# Shaping a nanobody against a fungal EF-hand protein

The target is an EF-hand domain-containing protein from the fungal family Physalacriaceae, and the sequence shown may be just one domain of it. Its binding site combines hydrophobic side chains with acidic ones and lies mostly on helices, with some contribution from loops.

Target sequence: MPARLLDEEGDITPEFEAALRVMFAKYASPSSNTLSRAQIQQYFLDTNGVPSPDSEIDEIMEFMDIDEDTGNLTFGGFMQIYQLQTENDEAETWKDLEKHGYNRDLQQN

The binder is a 117-residue nanobody (VHH), starting from: QVQLVESGGGLVQPGGSLRLSCAASRSILAYILLGWYRQAPGKERESVASHDIRGNTDYADSVKGRFTISRDNAKNTVYLQMNSLKPEDTAVYYCTTRALFDEESSWGQGTQVTVSS

The predicted pose of the binder on its target:
């Protein structure tokens, strides 16, 4: 059975959070530990093969957790995106994880 | 496609209270915004209350301090507690949800609230 992404309460599991933290850190600015708009687009380009429309990035910035000092996406905000996606379409989340090198046990090769 | 079913409406005297419920057919954790709208006869539909994914709530000025939106994620239910009701609160009340990257909200069929002596 694949590793569990969300617990019974719908919260991201510790194993999924750990994977997301590695994926986030690959793109985040070291000084702020946040993703700028450009870094979010690079993440989507690498993960999906195409960048996201500007309107979708705008919506991320409007509704997800943002660092007040930089205006950039926090790791908490990044996890919010994946909680929403996984509730809606868990298979899409597994495709993202596999793109970033994670197997179904949430281990990197 | 989510189905939303409102309940709890009815006839109430001015100053009274009602609690509206909105049962969702899917997990409400899938939505960035949950809300209540209302429409009185001959008027445009207006936003009453909203609850976003971060826990922020927003209210129409006409209901601030009297109405409270809340949610129960385990029951996939959104609530609107309406206190100190006035005749101008008479309307059909609609529950709404909006998903990330979705241009349009989903809507229930509505529940009638009538505030009259």
């Amino acid at each position: 059975m694949p590793a569990r992404l969300l617990d019974e309460e719908g919260d991201i599991t510790p194993e999924f959070e750990a994977a997301l933290r590695v994926m986030f850190a690959k793109y985040a600015s070291p000084s702020s530990n946040t993703l700028s708009r450009a870094q979010i687009q690079q993440y989507f380009l690498d993960t999906n093969g195409v960048p996201s429309p500007d309107s979708e990035i705008d919506e991320i910035m409007e509704f997800m957790d943002i660092d007040e000092d930089t205006g950039n996406l926090t790791f908490g905000g990044f996890m919010q995106i994946y909680q929403l996606q996984t509730e809606n379409d868990e298979a899409e989340t597994w495709k993202d994880l596999e793109k970033h090198g994670y197997n179904r046990d949430l281990q990197q090769n | 496609q989510v189905q939303l079913v409102e309940s709890g409406g009815g006839l109430v005297q001015p100053g009274g209270s009602l609690r509206l419920s909105c049962a969702a057919s899917r997990s409400i954790l899938a939505y960035i915004l949950l809300g209540w709208y209302r429409q009185a006869p001959g008027k445009e539909r207006e936003s009453v209350a909203s609850h976003d994914i971060r826990g922020n709530t927003d209210y129409a000025d006409s209901v601030k301090g009297r109405f409270t939106i809340s949610r129960d994620n385990a029951k996939n239910t959104v609530y609107l507690q309406m206190n100190s009701l006035k005749p101008e609160d008479t309307a059909v009340y609609y529950c709404t949800t909006r998903a990330l990257f979705d241009e349009e909200s989903s809507w229930g069929q509505g529940t009638q609230v009538t505030v009259s002596s």

Residues are numbered sequentially along each chain, not by an antibody scheme. Every structure and outcome here is computed rather than measured.

The binder's three complementarity-determining loops, CDR1, CDR2 and CDR3, all meet the target. Each variant is built from and compared with the parent, meaning the leading design at that point.

## 1. Positions 32, 53 and 101

The binder takes I to L at position 32 (CDR1), I to L at position 53 (CDR2) and F to K at position 101 (CDR3). Both isoleucines rest against the target's F63 and L84, with I32 also reaching E59. F101 covers the target's E56 and I60, and its backbone hydrogen-bonds to E59.

The variant scores far below the parent and is discarded. No reliable binding arrangement emerges. Replacing an aromatic ring with a charge may be costly, but the reshaped aliphatic side chains could also be responsible.

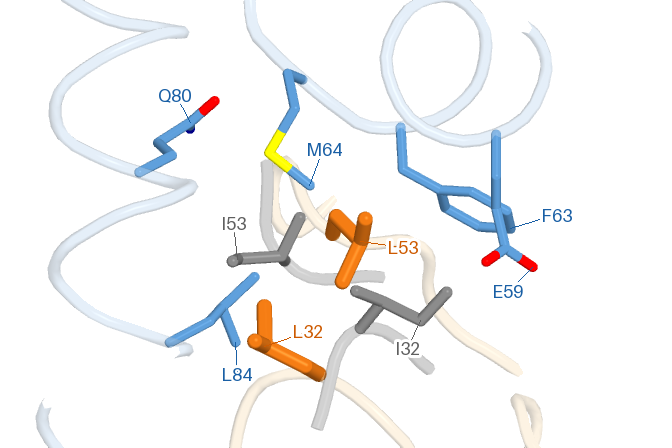
The leucine swaps at 32 and 53, overlaid on the parent's pose near target E59, F63 and L84, with old side chains gray, new ones orange and target residues blue. The close-ups each come from a single predicted structure, whose polar contacts are dashed; the description keeps to bonds found in a majority of the models.

## 2. Position 98

The swap is R to Y at position 98 in CDR3, where arginine forms a salt bridge with the target's E59.

The predicted effect is negative, so arginine stays. Tyrosine lies against E59 and hydrogen-bonds to it, but a neutral hydroxyl is probably a poor substitute for an opposite charge.

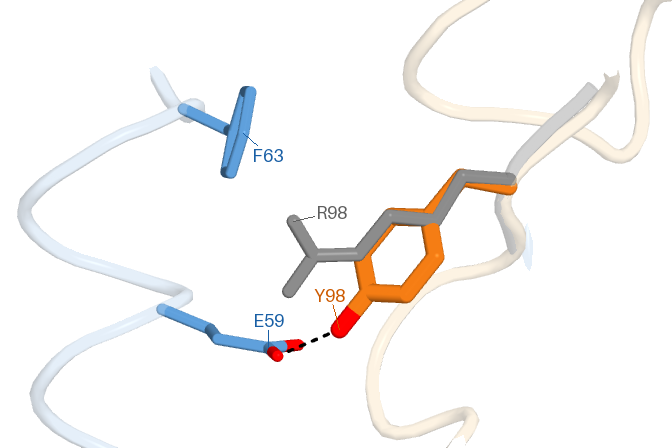
R to Y at position 98, beside target E59 and F63.

## 3. Position 101

This variant carries only F to E at position 101, replacing the ring that covers the target's E56 and I60.

The swap is computed to be strongly unfavorable and is dropped. The binder cannot be placed with confidence. Glutamate likely sacrifices hydrophobic contact while bringing negative charge toward the target's E56 and E59.

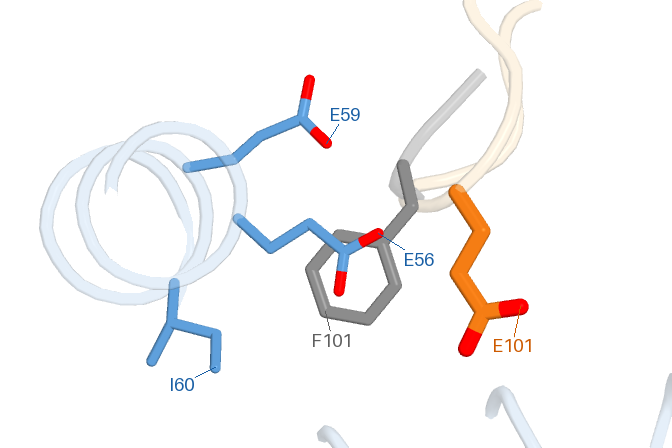
F to E at position 101, overlaid on the parent's pose near target E56, E59 and I60.

## 4. Position 31

In CDR1, the swap is Y to F at position 31. The tyrosine only grazes the target's L84.

The modelled interface improves, and this variant becomes the parent. Phenylalanine grazes L84 just as lightly, so the contacts do not explain the benefit of removing the hydroxyl.

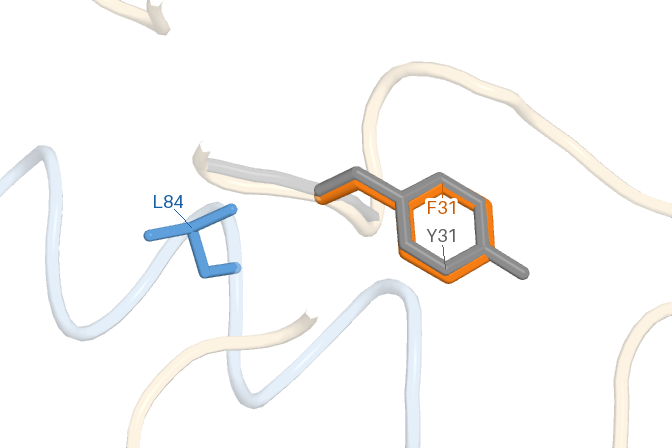
Y to F at position 31, next to target L84.

## 5. Positions 29 and 98

L to S at position 29 in CDR1 accompanies R to K at position 98. L29 leans on the target's E87, while R98 pairs with E59.

The variant scores level with the parent, which is retained. Lysine preserves the salt bridge, and serine merely brushes the target's L84. Binder R54 and L100 gain contacts while A30 and I32 lose some, and these shifts may cancel.

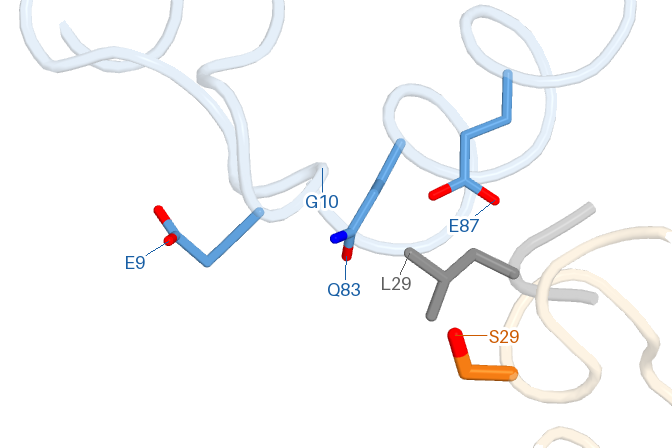
L to S at position 29, with target E9, G10, Q83 and E87.

## 6. Positions 32, 54 and 100

The swaps are I to K at position 32, R to I at position 54 (CDR2) and L to H at position 100 (CDR3). I32 and L100 both contact the target's E59 and L84, and I32 also meets F63. R54 lies along the target's F63 and M64, hydrogen-bonding to the backbone of E62 and F63.

Together they are expected to hurt severely, and none is kept. The prediction yields no dependable complex. Polar groups enter a hydrophobic patch while a hydrogen-bonding side chain disappears, and either could be damaging.

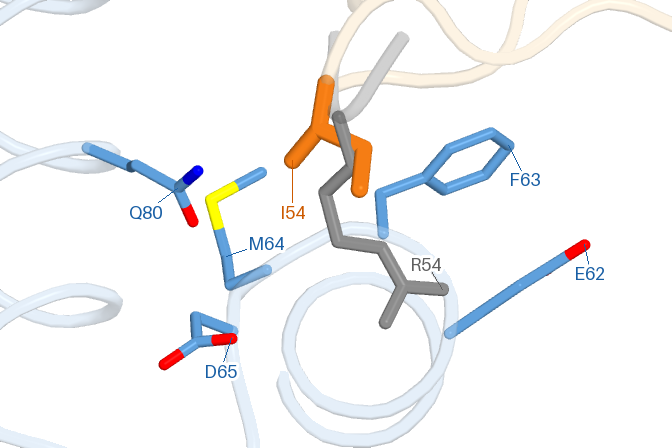
R to I at position 54, overlaid on the parent's pose near target E62, F63 and M64.

## 7. Position 33

Here CDR1 receives L to I at position 33, where leucine sits against the target's F63.

The predicted effect is neutral, leaving the parent in place. Isoleucine holds the same contact, so either shape seems acceptable. Binder I53 and L100 now reach the target's M64 and I81, respectively, while I32 and L100 lose touch with E59.

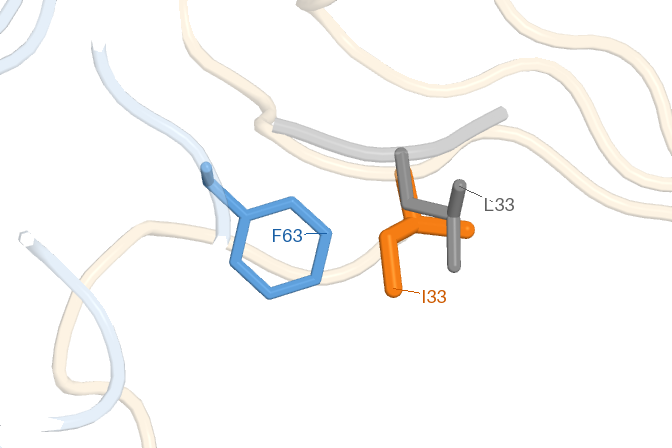
L to I at position 33, against target F63.

## 8. Positions 29, 52 and 98

This variant combines L to S at position 29, D to N at position 52 (CDR2) and R to K at position 98. The old residues touch the target's E87, F63 and E59, respectively.

The modelled interface neither improves nor deteriorates, and the parent stands. Asparagine still meets F63, lysine keeps the salt bridge, and serine makes only faint contact. Since variant 5 differs only at position 52, the negative charge there appears dispensable.

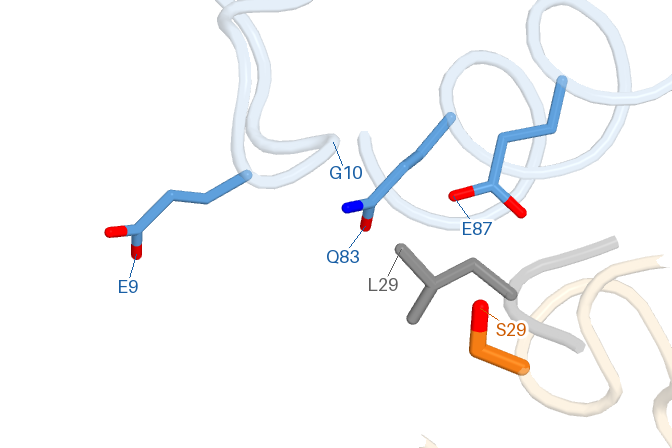
L to S at position 29, near target E9, G10, Q83 and E87.

## 9. Position 100

The single swap is L to F at position 100, where leucine nestles against the target's E59 and L84.

This scores well below the parent, a large drop, and leucine stays. The ring keeps both neighbors and adds the target's I60, M64 and I81, so the contacts alone do not explain the result. Its bulk may strain the fit: touching more residues need not mean fitting better.

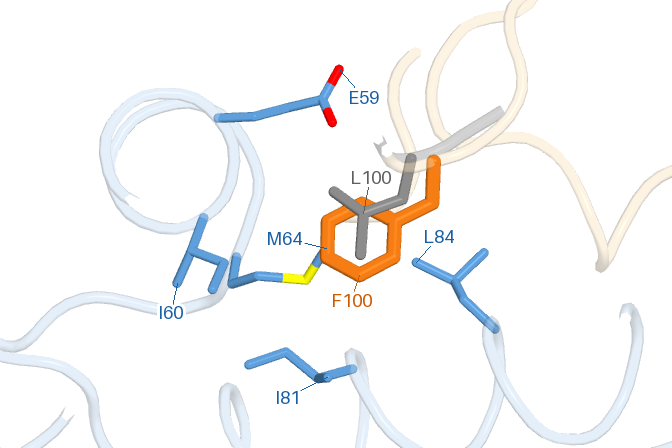
L to F at position 100, among target E59, I60, M64, I81 and L84.

## 10. Positions 52 and 100

D to N at position 52 is paired with L to P at position 100. D52 touches the target's F63, and L100 touches E59 and L84.

The pair is computed to be unfavorable and is set aside. Asparagine maintains its contact, but proline only skims the target's E59, L84 and N88. Because N52 was tolerated in variant 8, proline's short reach and constrained backbone are the likelier cause.

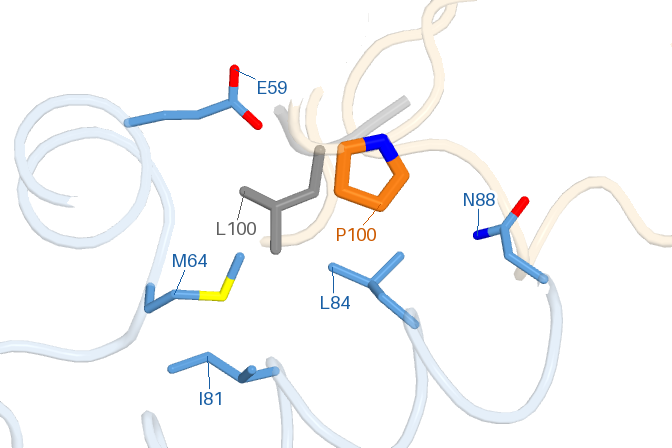
L to P at position 100, near target E59, L84 and N88.

## 11. Positions 31, 32 and 100

The binder takes F to N at position 31, I to F at position 32 and L to V at position 100. All three old residues meet the target's L84, F31 only lightly. I32 and L100 also contact E59, and I32 reaches F63.

The predicted effect is strongly negative, so the parent continues. No trustworthy docking arrangement is found. Changing size and polarity all around L84 may spoil the fit, though no single swap can be blamed.

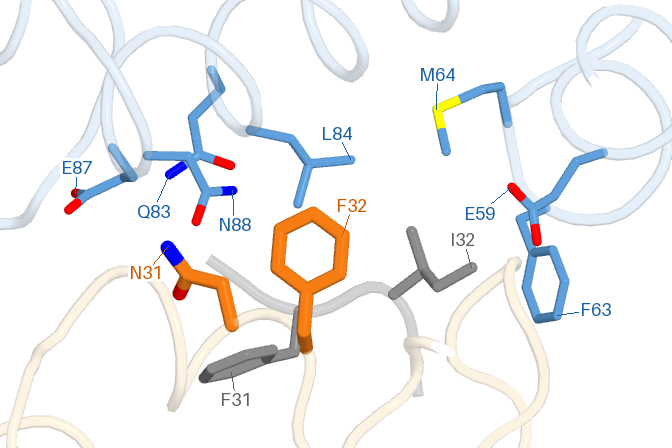
F to N at 31 and I to F at 32, overlaid on the parent's pose near target E59, F63, L84 and N88.

## 12. Positions 33, 54 and 98

The swaps are L to I at position 33, R to K at position 54 and R to K at position 98. L33 and R54 flank the target's F63, with R54 also touching M64 and bonding to the backbone of E62 and F63. R98 pairs with E59.

The combination is expected to help, and all three swaps carry forward. I33 and K54 stay against F63, K54 retains the E62 backbone bond, and K98 keeps the salt bridge. Binder I53 gains the target's M64 and L100 gains I81, but both did so in variant 7 without benefit. The contacts leave the improvement unexplained, and no swap earns sole credit.

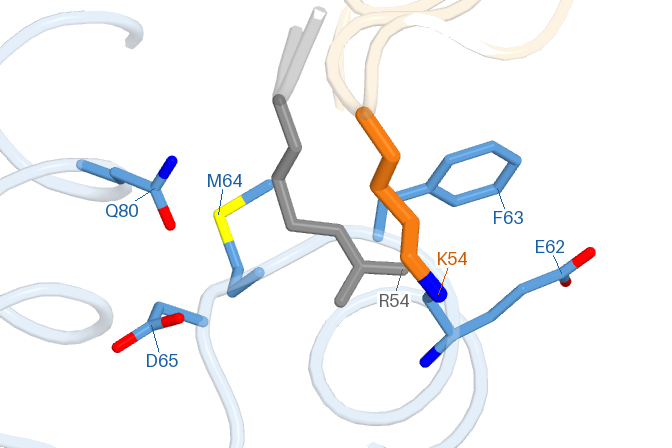
R to K at position 54, beside target E62, F63 and M64.

## 13. Positions 29 and 105

L to R at position 29 comes with S to L at position 105 in CDR3. In this parent, L29 just brushes the target's E9, G10, L84 and E87, while S105 has no persistent target contact.

The variant scores above the parent and replaces it. Arginine forms a salt bridge with the target's D11, lies against G10 and hydrogen-bonds to the backbone of E9. Its long, positive side chain plausibly anchors this acidic loop. L105 makes no lasting contact, although an indirect contribution cannot be excluded.

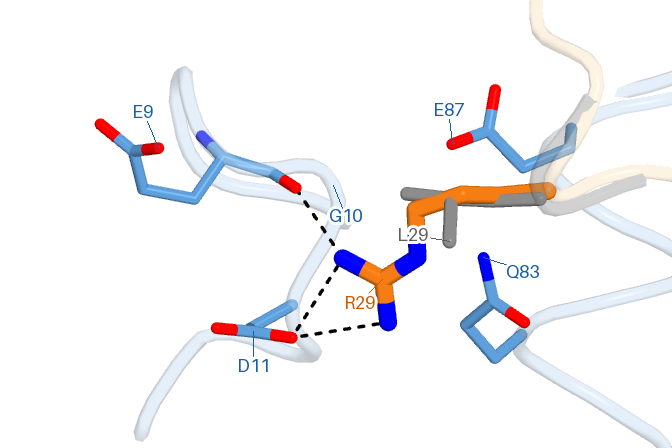
L to R at position 29, with target E9, G10 and D11.

## 14. Position 31

The swap is F to M at position 31, whose ring lightly touches the target's L84 and N88.

The modelled interface deteriorates, and phenylalanine is retained. Methionine still grazes L84, but binder A30 loses its backbone hydrogen bond to the target's N88, I32 loses L84, and I53 loses M64. A rigid, nonpolar ring may help position its neighbors.

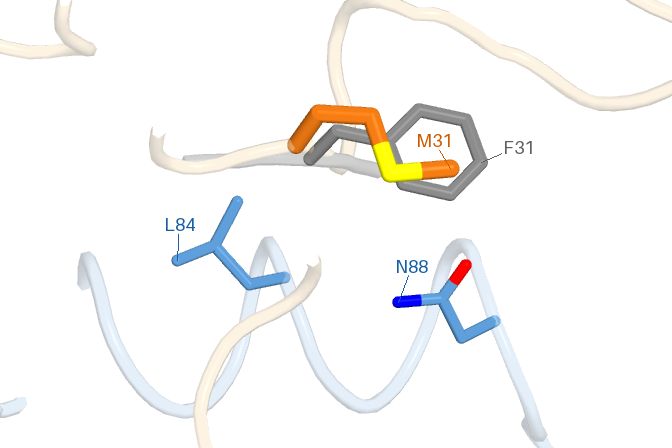
F to M at position 31, near target L84 and N88.

## 15. Positions 52 and 101

D to S at position 52 joins F to D at position 101. D52 rests on the target's F63, while F101 covers E56 and I60 and bonds through its backbone to E59.

These swaps are computed to be highly unfavorable and are not adopted. Serine still touches F63. Aspartate keeps the backbone bond and adds a hydrogen bond to the target's S55, but leaves I60 and sits near the like charges of E56 and E59. Binder L100 also slips from the target's I81 and L84 toward I60. Repulsion is a likely contributor, consistent with variant 3.

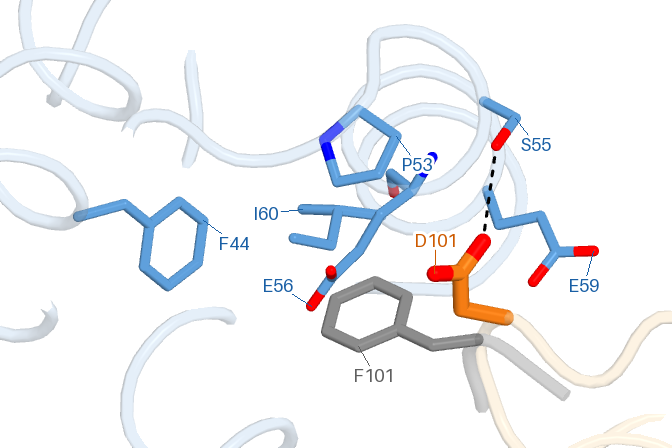
F to D at position 101, near target S55, E56, E59 and I60.

## 16. Positions 29 and 101

This variant has R to Y at position 29 and F to L at position 101. R29 engages the target's E9, G10 and D11, and F101 contacts E56, E59 and I60.

It scores far below the parent and is not kept. Tyrosine abandons the acidic loop for the target's E87, whereas leucine preserves phenylalanine's contacts. Losing the loop anchor is a plausible cause, but the smaller side chain at 101 may matter too.

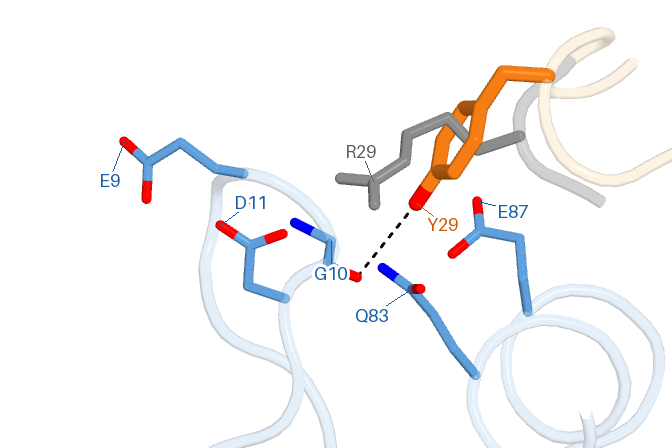
R to Y at position 29, with target E9, G10, D11 and E87.

## What the target wants

Variant 13 is the best overall, scoring far above the start with a confidently predicted interface. It carries R29, F31, I33, K54, K98 and L105.

Final sequence: QVQLVESGGGLVQPGGSLRLSCAASRSIRAFIILGWYRQAPGKERESVASHDIKGNTDYADSVKGRFTISRDNAKNTVYLQMNSLKPEDTAVYYCTTKALFDEELSWGQGTQVTVSS

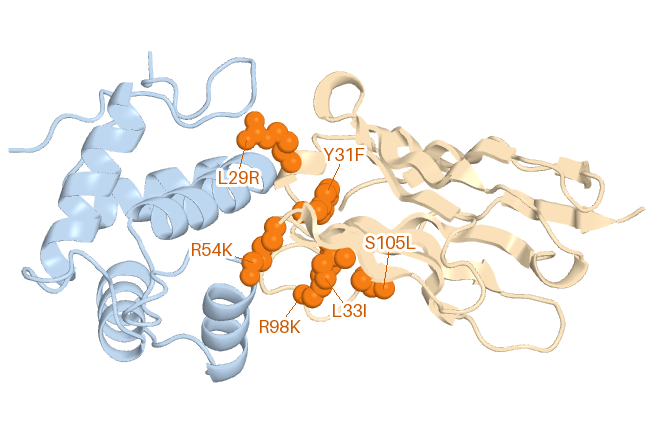
The final complex, with the target pale blue, the binder pale orange and side chains that differ from the start as orange spheres.

The predictions favor a hydrophobic center. Binder I32, I33 and I53 gather on the target's F63, L100 fits against I81 and L84, and F101 covers E56 and I60. Leucine also serves at 33, and either aspartate or asparagine at 52. At 31, phenylalanine is preferred to tyrosine or methionine despite its slight contact.

Around this center, the predictions favor positive side chains: arginine at 29 for the target's D11, lysine or arginine at 98 for E59, and the same kind at 54 for the backbone of E62.

They argue against acidic residues at 101, a bulky ring or proline at 100, and loss of the positive charge at 98. Replacing I32 or I53 also looks risky, though those swaps appear only alongside others.